A binder for the ATP-dependent Clp protease adaptor ClpS, here from a Saprospiraceae bacterium, faces two kinds of chemistry side by side. The site's helices display aromatic rings flanked by charged side chains, while a neighbouring loop rich in asparagine and aspartate offers polar groups that need new hydrogen-bond partners once water is displaced.

The target sequence is MSLEKTSTWESLESDVLIEENHGEVSEIIVYNDDVNTFDWVIECFMNVCNHSFEQAEQLSYLVHFKGRASVKVGVFSILRPMKDSLCEKGINAVIETVKA

The starting design, a minibinder of 94 residues, is PYHKHESIRNFLGVENEPFSREEFREAVLANAKRPVSDADIERFLDLMERIVELEEDPNPDEEEYERVEDQLILFLFRFIKPPKEGLWGNGANR

Co-folded model of the target and the binder:
């Protein structure tokens, strides 16, 4: 129920269906840290993950208070460059397959 | 372990212990990004008191803790601007 399979913040949908036969749903998980500022994290979520300011702010709070959270859901091939860009910007990000 | 009271204190810049409704009320008003009604503030303060009680309980109701925690986070989403100079982590990595 609280899993991101039906998340209302998921904005990506059209390309996934072309390859859906093996298109497992994945998610980028971001971990909190003591190095980055809120302002930097929010900027990264906007610029890399294409979130609005309001969504990026909410996600930054969520990661902060929960320690980790999903910040983007989609197919691996779309998420991988986003995850790599977050890591290059100093954000602790990994991709996990959404579990059945 | 359960440390959400501490996380919220740090987020709002409240330094004194123990929990004080007056200090948290002042912190909400000082950091609000949109108008907050008296009723919303009182609800937030009631939730803060409850989370403190749950964190002191040696055997807390975990479902209630999560519900109270989620309601507190939603209040912060809605009404509180992030610390301008604040580091993203405030002990959450302990």
């Amino acid at each position: 129920m609280s899993l991101e399979k039906t998340s209302t913040w998921e904005s990506l949908e059209s390309d996934v269906l072309i390859e859906e036969n093996h298109g497992e749903v994945s998610e980028i998980i971001v971990y909190n840290d003591d190095v980055n500022t809120f302002d930097w994290v929010i900027e990264c979520f906007m610029n890399v993950c294409n979130h609005s300011f309001e969504q990026a702010e909410q996600l930054s709070y969520l990661v902060h208070f929960k320690g980790r959270a999903s910040v983007k859901v989609g197919v691996f091939s779309i998420l991988r460059p986003m995850k790599d860009s977050l890591c290059e910007k100093g954000i602790n990000a990994v991709i996990e397959t959404v579990k059945a | 372990p359960y440390h959400k009271h501490e996380s919220i204190r740090n987020f709002l810049g409240v330094e004194n212990e123990p929990f004080s409704r007056e200090e948290f009320r002042e912190a909400v008003l000082a950091n609000a990004k949109r108008p907050v009604s008296d009723a919303d503030i009182e609800r937030f303060l009631d939730l803060m008191e409850r989370i403190v009680e749950l964190e002191e309980d040696p055997n807390p109701d975990e479902e209630e803790y999560e519900r109270v925690e989620d309601q507190l986070i939603l209040f912060l989403f809605r009404f509180i601007k992030p610390p301008k100079e604040g580091l993203w982590g405030n002990g959450a990595n302990r």

All structures and outcomes here are computed predictions, and binding has not been measured.

Initially, the binder's first and fourth helices cover target Tyr61 and Phe65, and its C-terminal loop runs past target Phe38 toward the polar loop. Each trial makes replacements in the parent sequence, the best design so far, and is compared with it. All replacements are in the binder.

The first trial changes lysine 81 to isoleucine and tryptophan 88 to serine. Predicted affinity falls sharply, and no reliable pose emerges. In the parent, Lys81 only grazes target Tyr61, whereas Trp88 occupies a pocket lined by target residues including Asn32, Asn36, Phe38, Val41 and Val63. Serine cannot fill that space, which is the likelier cause, although the two replacements are not separated.

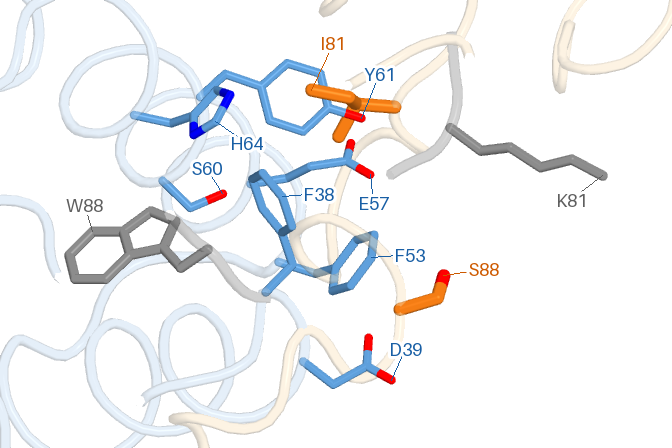
Tryptophan 88 to serine and lysine 81 to isoleucine, overlaid on the parent pose near target Phe38, Tyr61 and His64, with old side chains gray, new ones orange and target residues blue. Here and below, any dashes link polar atoms that lie close in one sampled model; the text goes by what most predictions agree on, which may be fewer bonds.

Next, lysine 84 to glutamate is paired with glycine 86 to phenylalanine, and predicted binding is stronger. Lys84 had brushed target Asp39, while Glu84 makes no lasting contact. Position 86 trades a backbone hydrogen bond with target Phe38 for packing against Phe38 and His64, and binder Pro83 loses its contact with Phe38. The added aromatic surface plausibly outweighs these losses. Both replacements enter the parent sequence.

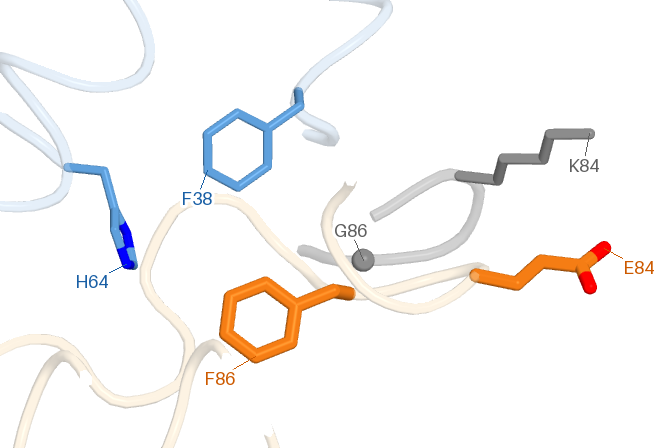
Glycine 86 to phenylalanine and lysine 84 to glutamate, with target Phe38 and His64.

With serine 7 to alanine and glutamate 69 to lysine, the design is expected to be a much weaker binder. Ala7, in the first helix, still rests against target Phe65. In the fourth helix, however, Lys69 loses the packing and salt bridge that glutamate made with target Lys66. Putting like charges near each other is the more probable fault, and the parent sequence is kept.

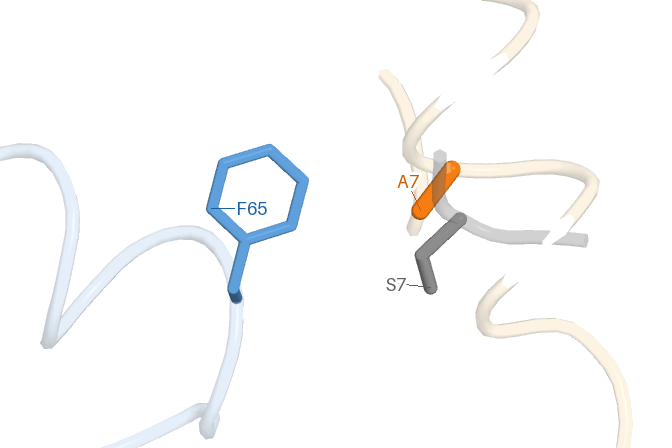
Serine 7 to alanine, beside target Phe65.

Changing phenylalanine 11 to tyrosine and tryptophan 88 to leucine makes predicted binding far weaker, with no dependable pose. Phe11 of the parent's first helix sits among target Phe38, Tyr61, His64 and Phe65, where an added hydroxyl might lack room or a partner. Leucine would fill less of the pocket than Trp88 and cannot reproduce its hydrogen bond to the backbone of target Ser60. Either could be responsible, and neither is retained.

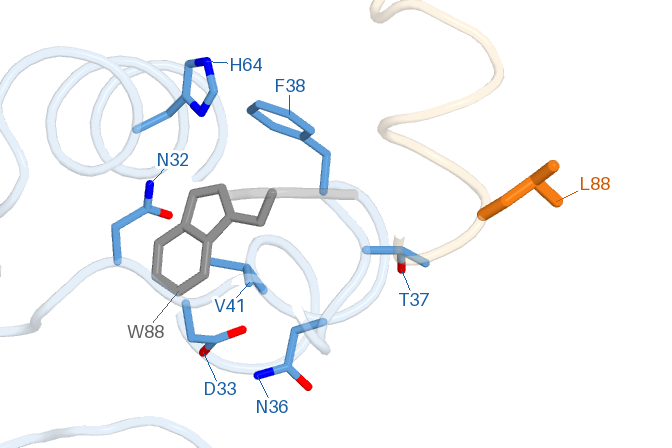
Tryptophan 88 to leucine, overlaid on the parent pose among target Asn32, Asn36, Phe38, Val41 and His64.

The fifth trial combines isoleucine 73 to aspartate with glycine 89 to asparagine. Predicted affinity falls steeply, and the variant, which cannot be placed with confidence, is dropped. Ile73 of the fourth helix had lain against target Phe65 and Lys66, where burying a carboxylate could be costly. Gly89 had formed a backbone hydrogen bond with target Asp33, perhaps in a geometry that a side chain disturbs.

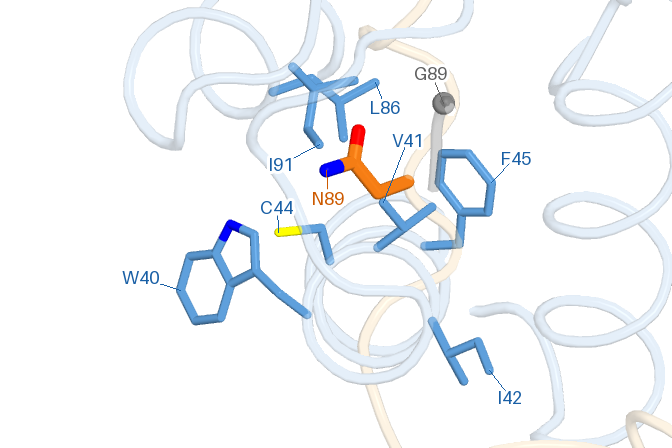
Glycine 89 to asparagine, overlaid on the parent pose, with target Trp40, Val41, Ile42 and Phe45.

Aspartate 70 to isoleucine, together with proline 82 to aspartate, gives much weaker predicted binding and an uncertain pose. The first replacement removes a salt bridge to target Lys66. The second puts a charge where a rigid, nonpolar ring had met target Phe38 and Tyr61, and may also loosen the binder's loop. The parent sequence stands.

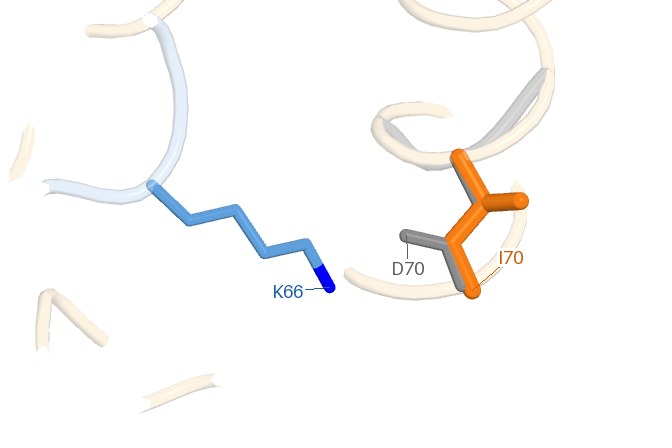
Aspartate 70 to isoleucine, overlaid on the parent pose beside target Lys66.

In the loop, leucine 87 to glycine is tried with glycine 91 to proline, and predicted affinity falls. Leu87 had packed against target Asp34, whereas Gly87 only skims Asp33, Asp34 and Asn36. Binder Phe86 also loses contact with target His64. Position 91 has no persistent contact in either form, but proline could restrict the loop's shape, so the loss cannot be assigned to one replacement. The pair is set aside.

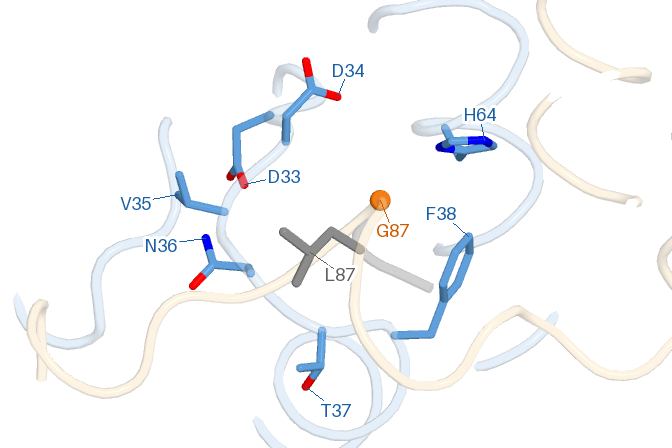
Leucine 87 to glycine, near target Asp33, Asp34, Asn36 and His64.

A variant carrying leucine 74 to phenylalanine and leucine 76 to asparagine is expected to be a far weaker binder. It has no well-defined pose and is not kept. Both positions belong to the fourth helix, but only Leu76 steadily touches the target in the parent, at Tyr61 and Phe65. A polar amide probably suits those rings poorly, though the bulkier Phe74 might also disturb the binder's own fold.

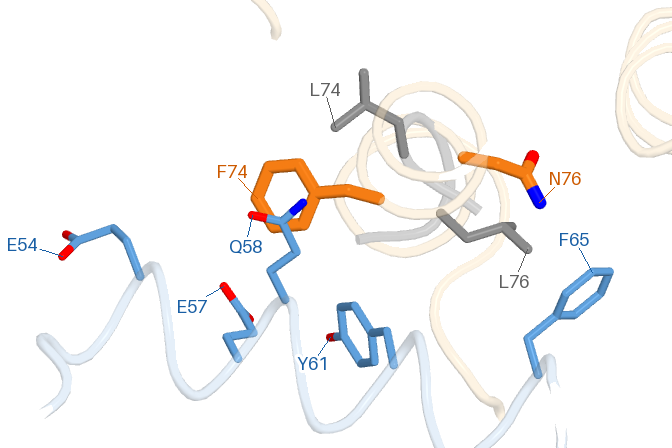
Leucine 74 to phenylalanine and leucine 76 to asparagine, with target Gln58, Tyr61 and Phe65.

The ninth trial changes leucine 76 to aspartate and phenylalanine 77 to lysine. Predicted binding is again much weaker, and the pose is unresolved. Parent residues Leu76 and Phe77 both contact target Tyr61, with Phe77 extending to Glu57 and Gln58. Lysine could in principle pair with target Glu57, but exchanging this hydrophobic cover for charges appears too costly. The parent sequence is unchanged.

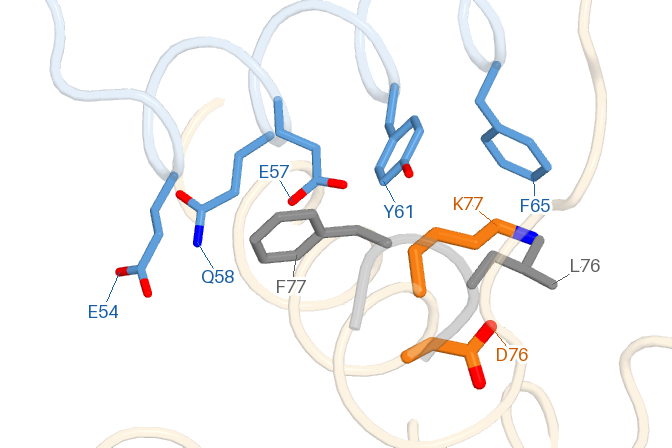
Phenylalanine 77 to lysine and leucine 76 to aspartate, with target Glu57, Gln58, Tyr61 and Phe65.

When glutamate 85 to tyrosine accompanies leucine 87 to glycine, predicted affinity rises sharply. Tyr85 packs against target Thr37, whereas Glu85 had no regular partner, and Gly87 exchanges leucine's contact with target Asp34 for a backbone hydrogen bond to Asp33. The pose also shifts. Binder Phe86 now occupies the pocket formerly held by Trp88, Pro83 regains target Phe38, and the Glu84 backbone bonds to that of Phe38.

Since Gly87 brought no gain alongside Pro91, its effect may depend on its neighbours. One reading is that glycine's flexibility lets the loop settle into a new register while tyrosine steadies it. Both replacements join the parent sequence.

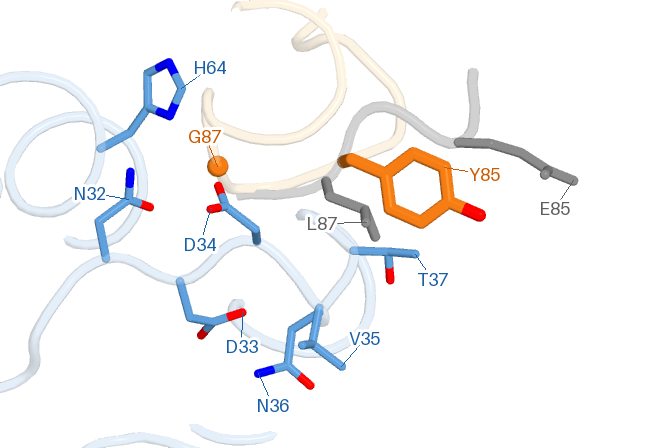
Leucine 87 to glycine and glutamate 85 to tyrosine, with the old binder overlaid on the new pose near target Asp33, Asp34 and Thr37.

Phenylalanine 86 to isoleucine and glycine 87 to phenylalanine follow, and predicted binding is far weaker. Ile86 scarcely reaches target Phe38, while Phe87 lies on target Asp34 and Val35. The pose shifts, returning binder Trp88 to target Val30, Asn32 and Asp33. The binder loses the Glu69 salt bridge, the Glu84 backbone bond and the Tyr85 packing. These replacements seem to undo the new register, and they are discarded.

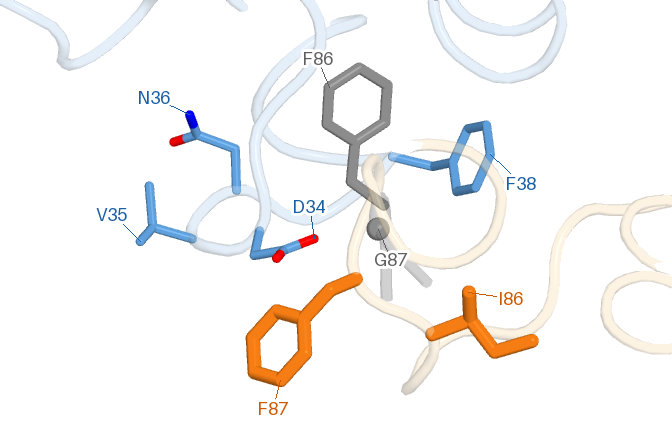
Phenylalanine 86 to isoleucine and glycine 87 to phenylalanine, with the old binder overlaid on the new pose near target Asp34, Val35 and Phe38.

The twelfth trial pairs phenylalanine 11 to tyrosine with glutamate 69 to aspartate. Predicted affinity falls a long way, leaving no trustworthy pose, so the parent sequence remains. Both replacements are conservative, yet one brings a hydroxyl into the target's aromatic cluster and the other shortens the reach toward target Lys66. At least one of these fits may be quite exact.

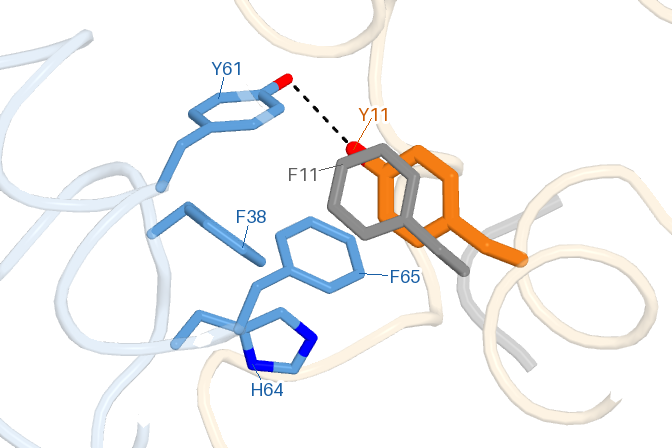
Phenylalanine 11 to tyrosine, among target Phe38, Tyr61, His64 and Phe65.

After changing isoleucine 8 to valine and lysine 33 to methionine, the design is expected to be a much weaker binder. Its placement is uncertain, and it is not carried forward. Valine trims a first-helix side chain that touches target Phe65, and methionine removes a loop charge paired with target Glu57. The parent's contacts do not reveal which loss matters more.

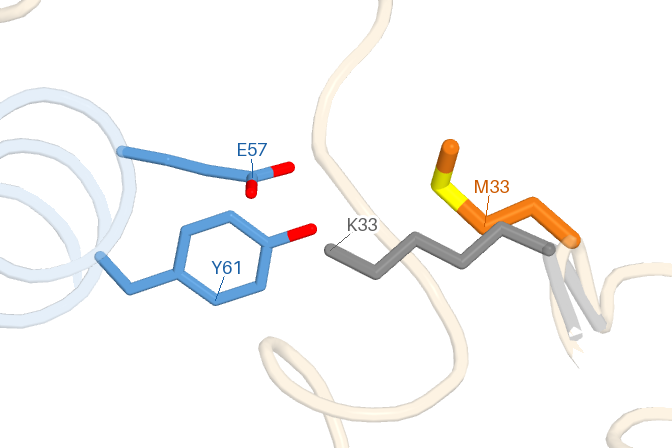
Lysine 33 to methionine, overlaid on the parent pose near target Glu57 and Tyr61.

Phenylalanine 11 to valine with glycine 89 to asparagine produces a large fall in predicted affinity and no convincing pose. Valine is probably too short to span the target rings that Phe11 touches. Asparagine may also constrain the backbone at position 89, which in this parent hydrogen-bonds to target Asp34. Neither replacement is adopted.

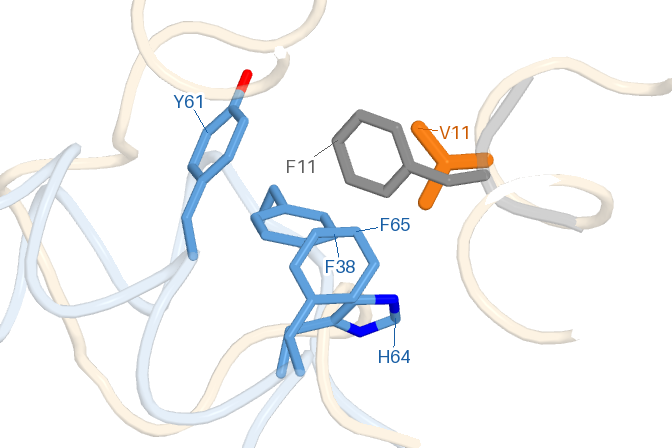
Phenylalanine 11 to valine, overlaid on the parent pose among target Phe38, Tyr61, His64 and Phe65.

The fifteenth trial changes phenylalanine 11 to tyrosine and phenylalanine 86 to tyrosine. Predicted binding is much weaker, no pose is secure, and the parent sequence is retained. Phe86 sits against target Val41 and Val63, among others, where a hydroxyl could be hard to accommodate. However, every variant containing Tyr11 has fared badly, so this trial says little about Tyr86 alone.

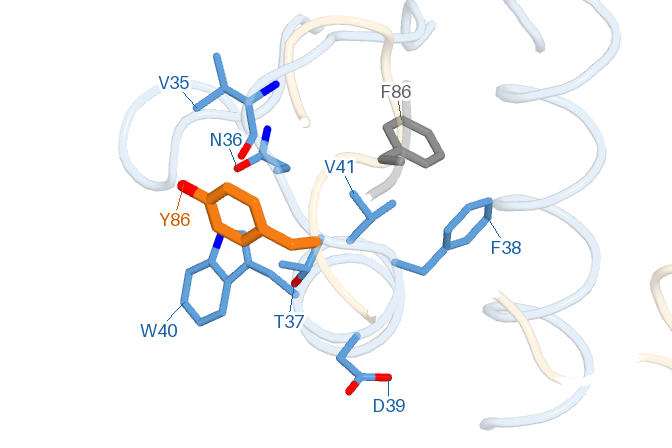
Phenylalanine 86 to tyrosine, overlaid on the parent pose near target Asn36, Phe38 and Val41.

With phenylalanine 77 to tyrosine and glutamate 84 to lysine, predicted affinity is essentially unchanged. Tyr77 preserves the packing against target Glu57, Gln58 and Tyr61 and adds a hydrogen bond to the backbone of target Glu54. Lys84 keeps the backbone bond to target Phe38 and also touches Thr37. The extra contacts bring no evident benefit, and the parent sequence stays.

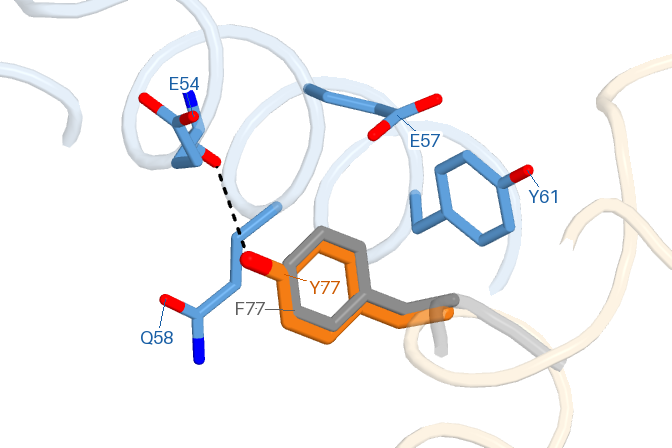
Phenylalanine 77 to tyrosine, with target Glu54, Glu57, Gln58 and Tyr61.

The best design is therefore that of the tenth trial, which is expected to be a far stronger binder than the start and has a confidently modelled interface. It carries lysine 84 to glutamate, glutamate 85 to tyrosine, glycine 86 to phenylalanine and leucine 87 to glycine.

Its sequence is PYHKHESIRNFLGVENEPFSREEFREAVLANAKRPVSDADIERFLDLMERIVELEEDPNPDEEEYERVEDQLILFLFRFIKPPEYFGWGNGANR

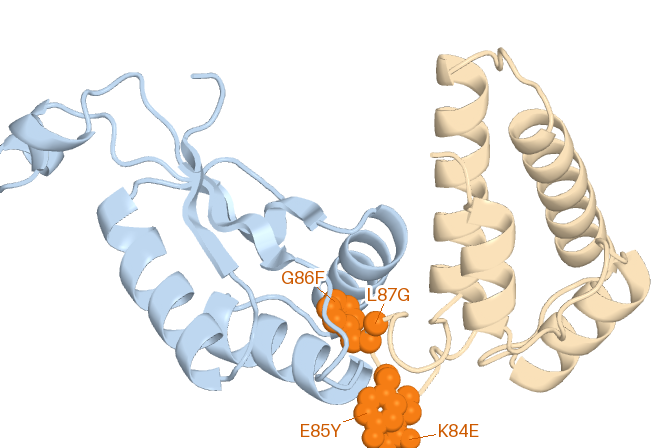
The whole final complex, with the target pale blue, the binder pale orange and side chains that differ from the start as orange spheres.

For this target, the predictions favor an aromatic anchor in the pocket bounded by target Asn32, Asn36, Phe38, Val41 and Val63. In the best design, binder Phe86 supplies it, flanked by Tyr85 on target Thr37 and a flexible Gly87, while Trp88 rests against target His64. Backbone hydrogen bonds from binder positions 84 and 86 to 89 secure the loop, and position 84 appears to accept either charge.

Beside the pocket, the predictions favor hydrophobic cover for target Phe38, Tyr61 and Phe65, provided by binder Ile8, Phe11, Ile73, Leu76, Pro82 and a phenylalanine or tyrosine at 77. They also favor complementary charges at the edges, with binder Glu69 and Asp70 facing target Lys66 and binder Lys33 facing target Glu57. Because replacements were made in pairs, these individual preferences remain inferences. Taken together, the predictions argue against a small or aliphatic anchor, polar or charged replacements for the aliphatic cover, tyrosine or valine at binder position 11, and loss of the flanking salt bridges.